The target is an mRNA interferase from Ignavibacteria.

Target sequence: MSSSKIYPKQCEIWKINLDPTLGSEMKKTRPVIIISNSIVNKSSLRIVVPLTGYKPDDDQWDWKIKITPDNINGLTKDSVVDALNIRSVSLDRFQQKLGVISVDKLLEIQNAVTMIIEEI

Starting binder sequence: DDLLDLIPDEDATELTEEQYQAIKRSPRLKKFAAMMANEQQAHAVAAVAMMVYRRRYKELKAAGKEGTPEFDETYRKFRDYQAFSLFFLYRLEN

Backbone model:
Amino acid sequence: MSSSKIYPKQCEIWKINLDPTLGSEMKKTRPVIIISNSIVNKSSLRIVVPLTGYKPDDDQWDWKIKITPDNINGLTKDSVVDALNIRSVSLDRFQQKLGVISVDKLLEIQNAVTMIIEEI
Amino acid sequence: DDLLDLIPDEDATELTEEQYQAIKRSPRLKKFAAMMANEQQAHAVAAVAMMVYRRRYKELKAAGKEGTPEFDETYRKFRDYQAFSLFFLYRLEN
Repeated sequence: MSSSKIYPKQCEIWKINLDPTLGSEMKKTRPVIIISNSIVNKSSLRIVVPLTGYKPDDDQWDWKIKITPDNINGLTKDSVVDALNIRSVSLDRFQQKLGVISVDKLLEIQNAVTMIIEEI
Repeated sequence: DDLLDLIPDEDATELTEEQYQAIKRSPRLKKFAAMMANEQQAHAVAAVAMMVYRRRYKELKAAGKEGTPEFDETYRKFRDYQAFSLFFLYRLEN
């Protein structure tokens, strides 16, 4: 049930406030993808990866995943997630749903996160 | 040091105080925590790893590989990351 009328869930893209406490004179909002599942989402937290604008240099990094605009994700330009930027954030930061990603993209992102911590 | 025994429920969503204190003493938790920049990252990484290893062990089970070393290792990783995820959730909410 949405407390404060929202319940961000897995695969959704949301605009959230990522205001760093340093340099607090400006609030930064940024789209994020929710990675966490329904078990984790029973808490007041969501596990997210921020989206930034895609640059060709991003292709050289295995843990960066390109997200191209499509009919359901609500993006207007090629974007990228960096699995190293994954974090847990409070529901209090969530503002507006923009769209959803495919399950295939979710799995790519999850695998990139575990690749970072797996020993070879 | 068997984190699997501390949390018998594969679907647990929170820890008791007793479970929290027992996991806090784990050398494997301490090793994991040392790789993380902060507790928000630690929670996020552990929870995603839990989700991935949960999916993998279920795939191995469906393939008839229960009881193999590969299955046992995958299942143990799932349960370790479950414990780490719940530990850091407890920290972040308390």

Every structure and binding outcome here is predicted, and none is measured.

## Trial 1

Q: The binder takes alanine in place of Val45, valine in place of Leu89 and aspartate in place of Glu93. The originals touch target Ile117, Ser43 and Ser44, respectively. Does predicted binding go down?

A: Yes, it goes down. Binder Ala45 keeps its contact, but the shorter side chains at 89 and 93 seem to lack reach. The parent sequence, meaning the best design so far, stays unchanged unless a trial improves on it.

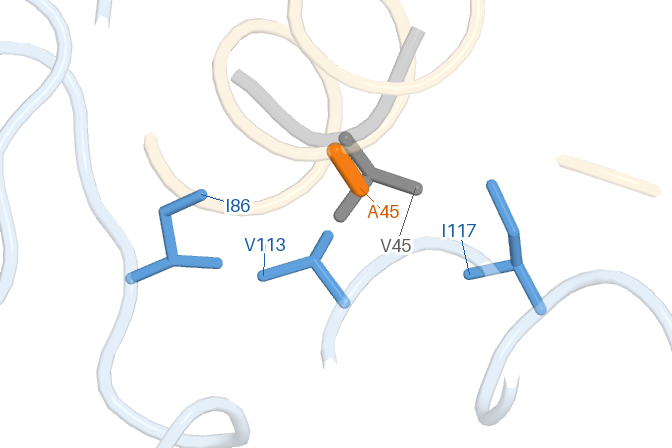
Alanine (orange) in place of binder Val45 (gray), with target Ile86, Val113 and Ile117 (blue). These views use one predicted model apiece and draw its polar contacts as dashes; the text goes by what most predictions agree on, which may be fewer bonds.

## Trial 2

Q: Binder Gln41 grazes target Leu84, Arg55 hydrogen-bonds to target Gln110, and Tyr81 meets target Ile117. Do lysine in place of Gln41, glutamate in place of Arg55 and tryptophan in place of Tyr81 improve predicted binding, or are they a liability?

A: Neither; they are about neutral. A new hydrogen bond from Lys41 to target Leu84's backbone may offset the one lost at 55.

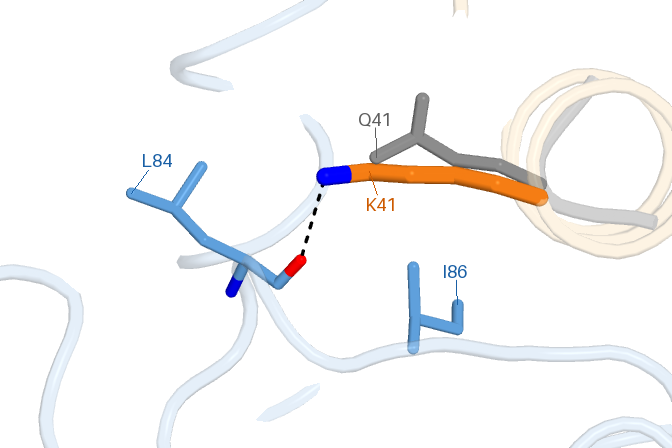
Lysine in place of Gln41, with target Leu84 and Ile86.

## Trial 3

Q: Binder Ala44 nestles against target Ile47, Ile86 and Arg87, Val48 against target Gln110 and Val113, and Tyr53 hydrogen-bonds to target Glu118. Are tyrosine in place of Ala44, leucine in place of Val48 and asparagine in place of Tyr53 a predicted gain or loss?

A: Seemingly a large loss. The binder cannot be placed reliably, perhaps because tyrosine overfills alanine's space.

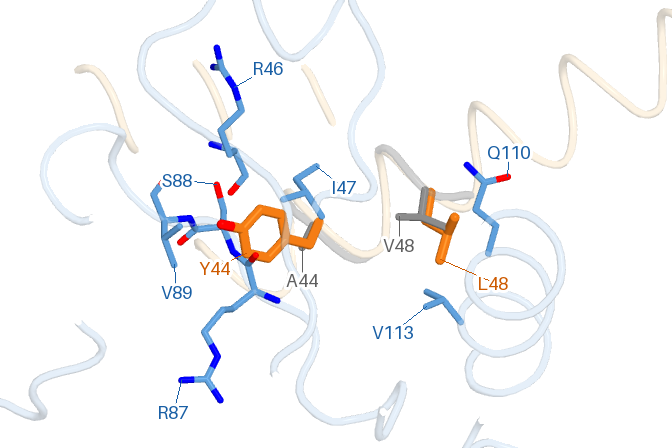
Leucine in place of Val48 and tyrosine in place of Ala44, overlaid on the parent's pose, with target Ile47, Arg87 and Val113.

## Trial 4

Q: Binder Tyr53 and Arg55 hydrogen-bond to target Glu118 and Gln110. How does tryptophan in place of Tyr53, with methionine in place of Arg55, fare?

A: It is predicted to fare worse. Trp53 keeps its bond, while Met55 rests on target Leu107, possibly a poor trade for arginine's hydrogen bond.

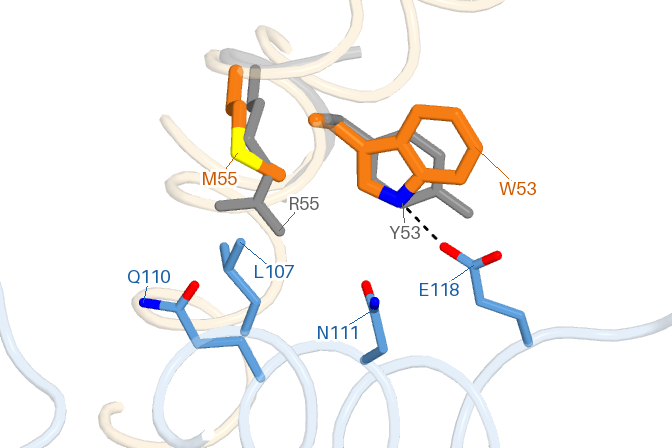
Tryptophan in place of Tyr53 and methionine in place of Arg55, with target Leu107, Gln110 and Glu118.

## Trial 5

Q: Binder Ala49 grazes target Thr114 and Ile117, and Met51 meets target Asn37. With leucine in place of Ala49 and phenylalanine in place of Met51, does predicted binding drop?

A: Yes, it drops. No dependable arrangement emerges, so crowding is only a guess.

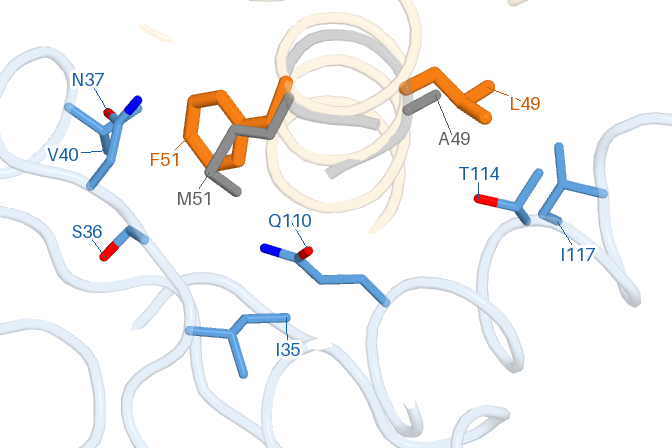
Leucine in place of Ala49 and phenylalanine in place of Met51, with target Asn37, Thr114 and Ile117.

## Trial 6

Q: Binder Leu29 has no stable partner, while Met51 and Tyr81 touch target Asn37 and Ile117. Do phenylalanine in place of Leu29, isoleucine in place of Met51 and phenylalanine in place of Tyr81 help or hinder?

A: They greatly improve predicted binding, and this becomes the parent sequence. Ile51 adds target Ser36, Ala47 gains target Val40 and Ile47, and Val48 gains target Ile35. Branched isoleucine may seat the helix better, and phenylalanine may suit nonpolar target Ile117, but no swap is tested alone.

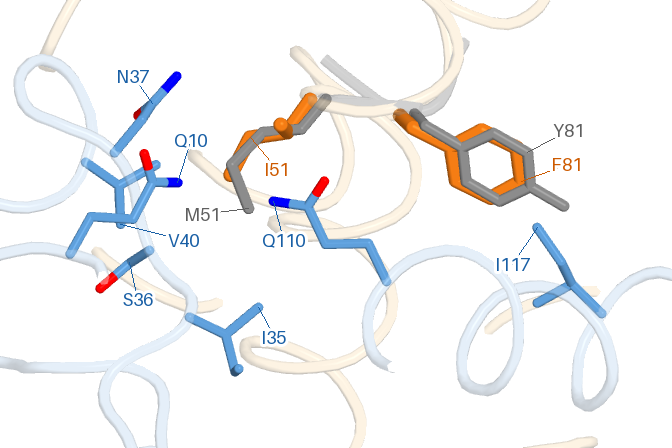
Isoleucine in place of Met51 and phenylalanine in place of Tyr81, with target Ser36, Asn37 and Ile117.

## Trial 7

Q: Binder Val48 sits among target Ile35, Ile86, Gln110 and Val113, Ile51 meets target Ser36 and Asn37, and Glu93 now only skims the target. Are isoleucine in place of Val48, leucine in place of Ile51 and tyrosine in place of Glu93 a predicted gain or loss?

A: Seemingly a loss. Leu51 misses target Ser36, and binder Gln40 loses its backbone bond to target Ser88, suggesting that the altered shapes shift the helix.

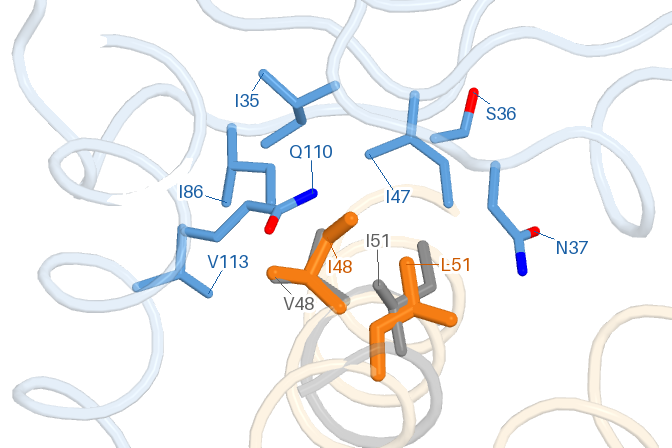
Isoleucine in place of Val48 and leucine in place of Ile51, with target Ile35, Ser36 and Asn37.

## Trial 8

Q: Binder Val48 occupies that largely nonpolar pocket, and Arg55 hydrogen-bonds to target Gln110. How does phenylalanine in place of Val48, with asparagine in place of Arg55, fare?

A: Far worse in the prediction, with no trustworthy placement. The ring may be too big, and asparagine too short.

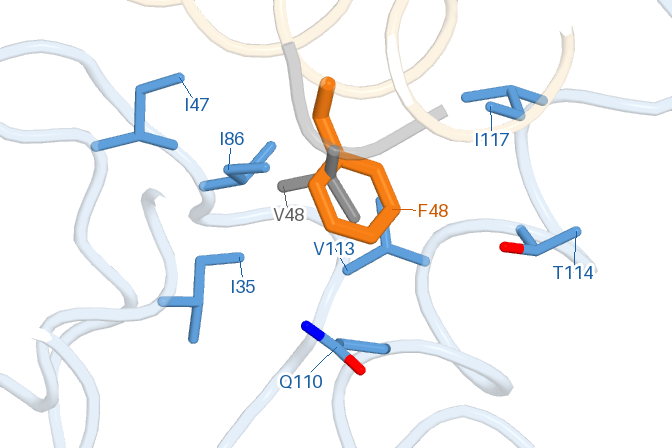
Phenylalanine in place of Val48, with target Ile35, Ile86 and Val113.

## Trial 9

Q: Binder His43 lies against target Leu45, Ile47 and Ser88, hydrogen-bonding to the last; binder Lys58 has no stable partner. With tyrosine in place of His43 and glutamine in place of Lys58, does predicted binding fall?

A: No, it rises, and both swaps join the parent sequence. Tyr43 keeps all three neighbours without the hydrogen bond, so its larger ring may cover this greasy patch better.

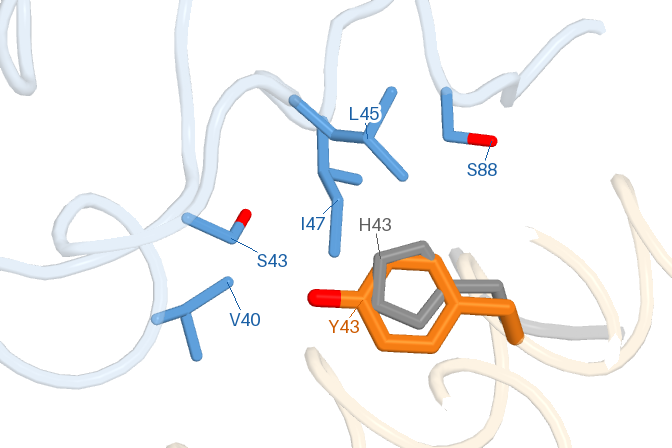
Tyrosine in place of His43, with target Leu45, Ile47 and Ser88.

## Trial 10

Q: Binder Asp11 grazes target Ile39, Tyr43 covers that patch, and Arg55 touches target Leu107 and Gln110. Are asparagine in place of Asp11, arginine in place of Tyr43 and glycine in place of Arg55 an improvement or a liability?

A: A large predicted liability. Arg43 hydrogen-bonds to target Ser88 but gives up the nonpolar packing. Gly55 loses both partners and may loosen the helix.

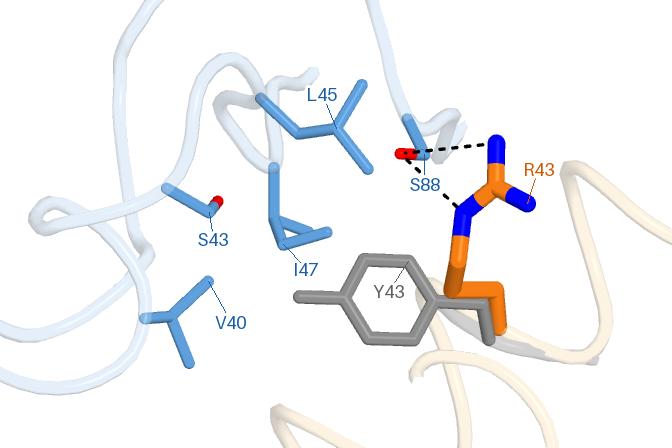
Arginine in place of Tyr43, with target Leu45, Ile47 and Ser88.

## Trial 11

Q: Binder Pro8, Pro27 and Glu73 make no lasting target contact. Are aspartate in place of Pro8, lysine in place of Pro27 and arginine in place of Glu73 a predicted gain or loss?

A: Seemingly a wash, probably because the replacements also stay off the interface.

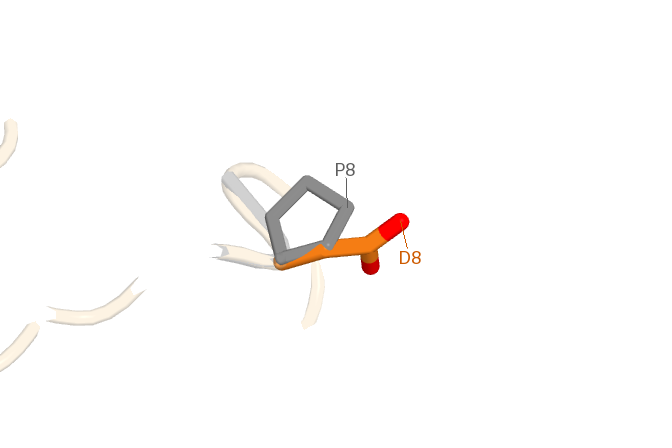
Aspartate in place of Pro8, with no target residue close enough to draw.

## Trial 12

Q: Binder Thr13 and Met50 brush target Lys42 and Val40, while binder Lys24 has no stable partner. How do aspartate in place of Thr13, serine in place of Lys24 and phenylalanine in place of Met50 fare?

A: They are predicted to fare better, and all enter the parent sequence. Only Phe50 engages the target, plausibly extending the hydrophobic interface over target Ile39 and Val40. Binder Lys31 also gains target Glu119 and Ile120.

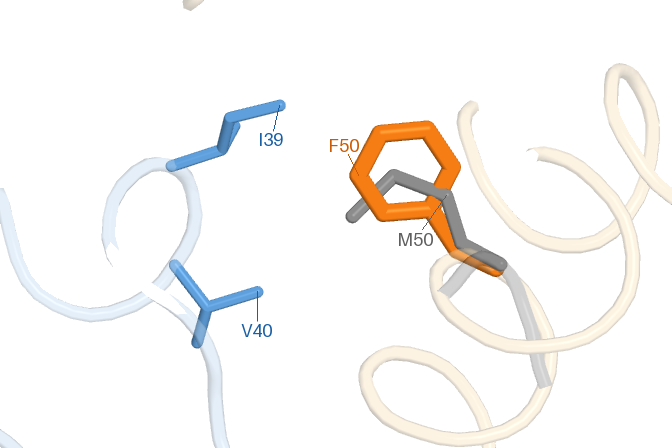
Phenylalanine in place of Met50, with target Ile39 and Val40.

## Trial 13

Q: Binder Phe32 and Phe81 share target Ile117, and Tyr43 covers target Leu45, Ile47 and Ser88. With methionine in place of both Phe32 and Tyr43, and glutamate in place of Phe81, does predicted binding decline?

A: Yes, sharply. Met32 disengages, Met43 trades target Ser88 for Val40, and Glu81 hardly reaches target Ile117, whose hydrocarbon surface probably disfavors a charge.

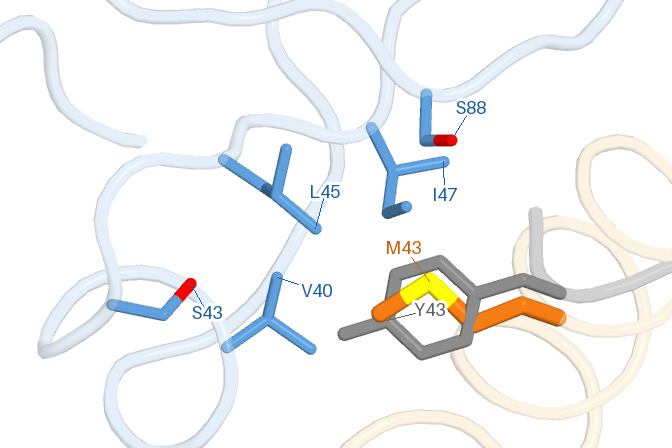
Methionine in place of Tyr43, with target Val40, Leu45 and Ile47.

## Trial 14

Q: Binder Val48 fills its pocket, Ile51 spans target Ser36, Asn37 and Val40, and Phe84 skims target Ile120. Do isoleucine in place of Val48, valine in place of Ile51 and lysine in place of Phe84 help or hinder?

A: They greatly hinder predicted binding. Ile48 keeps its neighbours, but Lys84 has none on the target, and Val51 appears too short to pack.

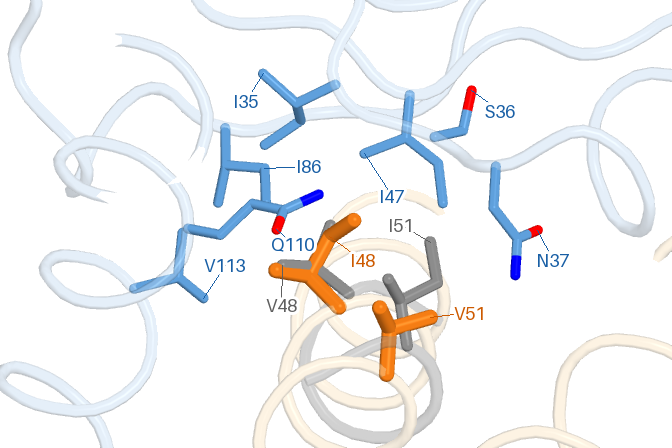
Isoleucine in place of Val48 and valine in place of Ile51, with target Ile35, Ser36 and Asn37.

## Trial 15

Q: Binder Val52 meets target Gln110 and Thr114, while Leu89 and Leu92 graze target Leu45. Are glutamine in place of Val52, valine in place of Leu89 and lysine in place of Leu92 a predicted gain or loss?

A: Seemingly a heavy loss. Gln52 adds a hydrogen bond to target Asn111, but binder Ala47 and Val48 lose target Ile47. That packing may matter more.

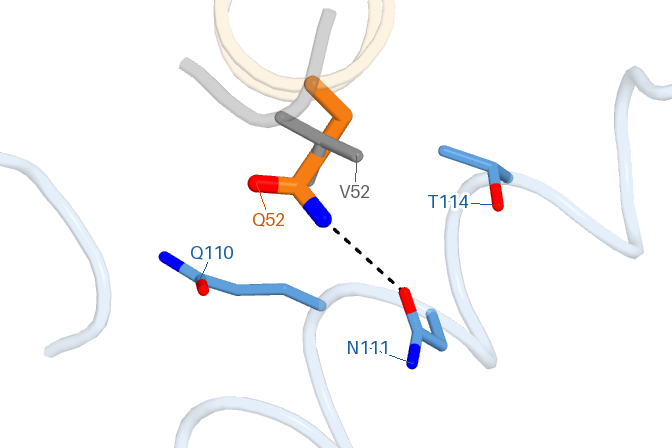
Glutamine in place of Val52, with target Gln110, Asn111 and Thr114.

## Trial 16

Q: Binder Ala47 and Val48 share target Ile47, and Ile51 spans target Ser36, Asn37 and Val40. How do phenylalanine in place of Ala47, isoleucine in place of Val48 and histidine in place of Ile51 fare?

A: Worse, by prediction. Phe47 reaches target Asn37, but His51 only skims it, and binder Tyr43 and Phe50 shed contacts. Added bulk may prop the helix away.

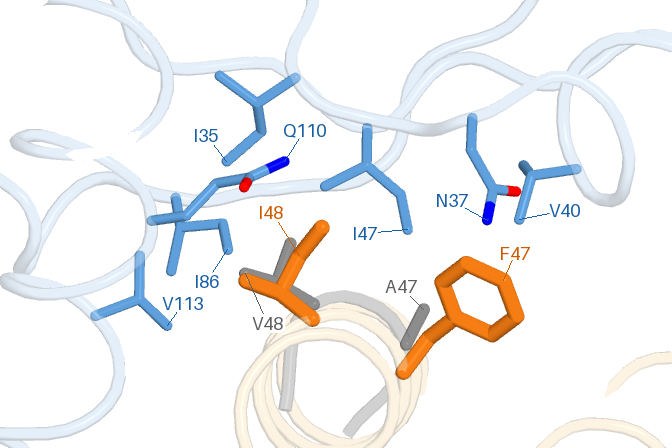
Phenylalanine in place of Ala47 and isoleucine in place of Val48, with target Asn37, Val40 and Ile47.

## Trial 17

Q: Binder Ile51 has those same three partners, Phe81 touches target Ile117 and Ile120, and binder Tyr90 has no stable partner. With methionine in place of Ile51, tyrosine in place of Phe81 and arginine in place of Tyr90, does predicted binding go down?

A: Yes, steeply. Met51 retains only target Asn37, and Tyr81 only target Ile117. Both reverse swaps from trial 6, suggesting that those shapes matter, though Arg90 may contribute.

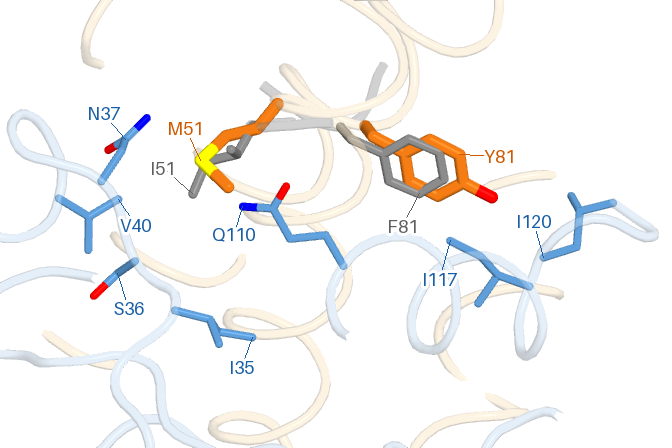
Methionine in place of Ile51 and tyrosine in place of Phe81, with target Asn37, Ile117 and Ile120.

## Trial 18

Q: Binder Lys31 holds target Glu119 and Ile120, Ala44 abuts target Ile47, Ile86 and Arg87, and Ala49 meets target Ile117. Are asparagine in place of Lys31, leucine in place of Ala44 and phenylalanine in place of Ala49 an improvement or a liability?

A: A severe predicted liability, leaving the binder's placement uncertain. As in trials 3 and 5, these alanine sites may lack spare room.

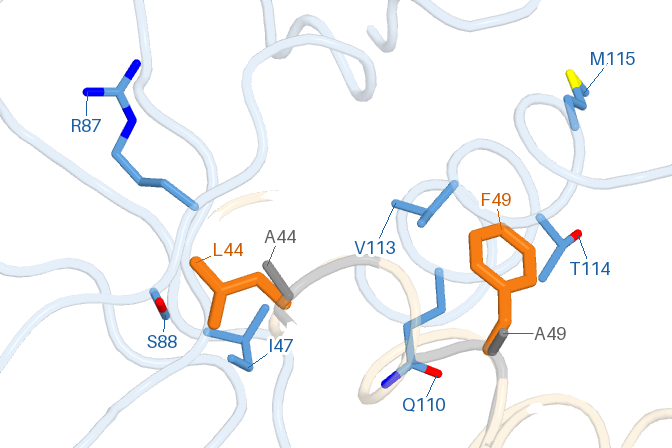
Leucine in place of Ala44 and phenylalanine in place of Ala49, overlaid on the parent's pose, with target Ile47, Arg87 and Thr114.

## Trial 19

Q: Binder Ala33 and Ala37 lack stable partners, and Tyr43 covers target Leu45, Ile47 and Ser88. Are leucine in place of Ala33, proline in place of Ala37 and histidine in place of Tyr43 a predicted gain or loss?

A: Seemingly a large loss. His43 keeps only target Ile47, and binder Lys31 and Phe32 lose contacts. The smaller ring may cover less, and the other swaps may disturb the fold.

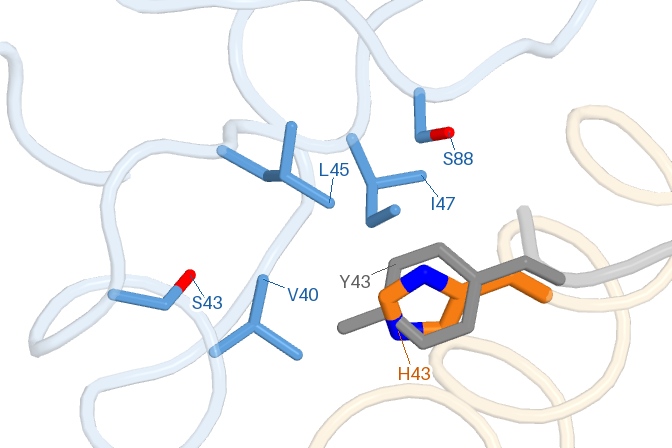
Histidine in place of Tyr43, with target Leu45, Ile47 and Ser88.

## What the predictions favor

The best design comes from trial 12 and also carries the swaps of trials 6 and 9. It is predicted to bind far better than the start.

Final binder sequence: DDLLDLIPDEDADELTEEQYQAISRSPRFKKFAAMMANEQQAYAVAAVAFIVYRRRYQELKAAGKEGTPEFDETYRKFRDFQAFSLFFLYRLEN

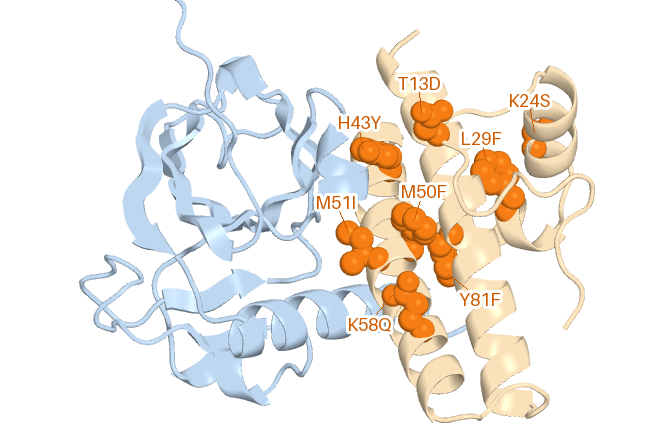
The final complex, with the target pale blue, the binder pale orange and side chains changed from the start as orange spheres.

The predictions favor a closely seated, largely hydrophobic binder helix. It carries tyrosine at 43 over target Leu45 and Ile47, valine at 48 among target Ile35, Ile86 and Val113, phenylalanine at 50 over target Ile39 and Val40, and isoleucine at 51 against target Ser36 and Asn37. Binder positions 44, 47 and 49 stay as small alanines, while Val52 and Arg55 meet target Gln110. From neighbouring helices, binder Phe32, Met35 and Phe81 provide nonpolar cover for target Ile117.

The predictions disfavor designs with extra bulk at binder positions 44, 47, 48 or 49, a charge at 43 or 81, or a hydrogen bond gained at the cost of nonpolar packing. Because every trial combines swaps, each of these preferences remains an inference.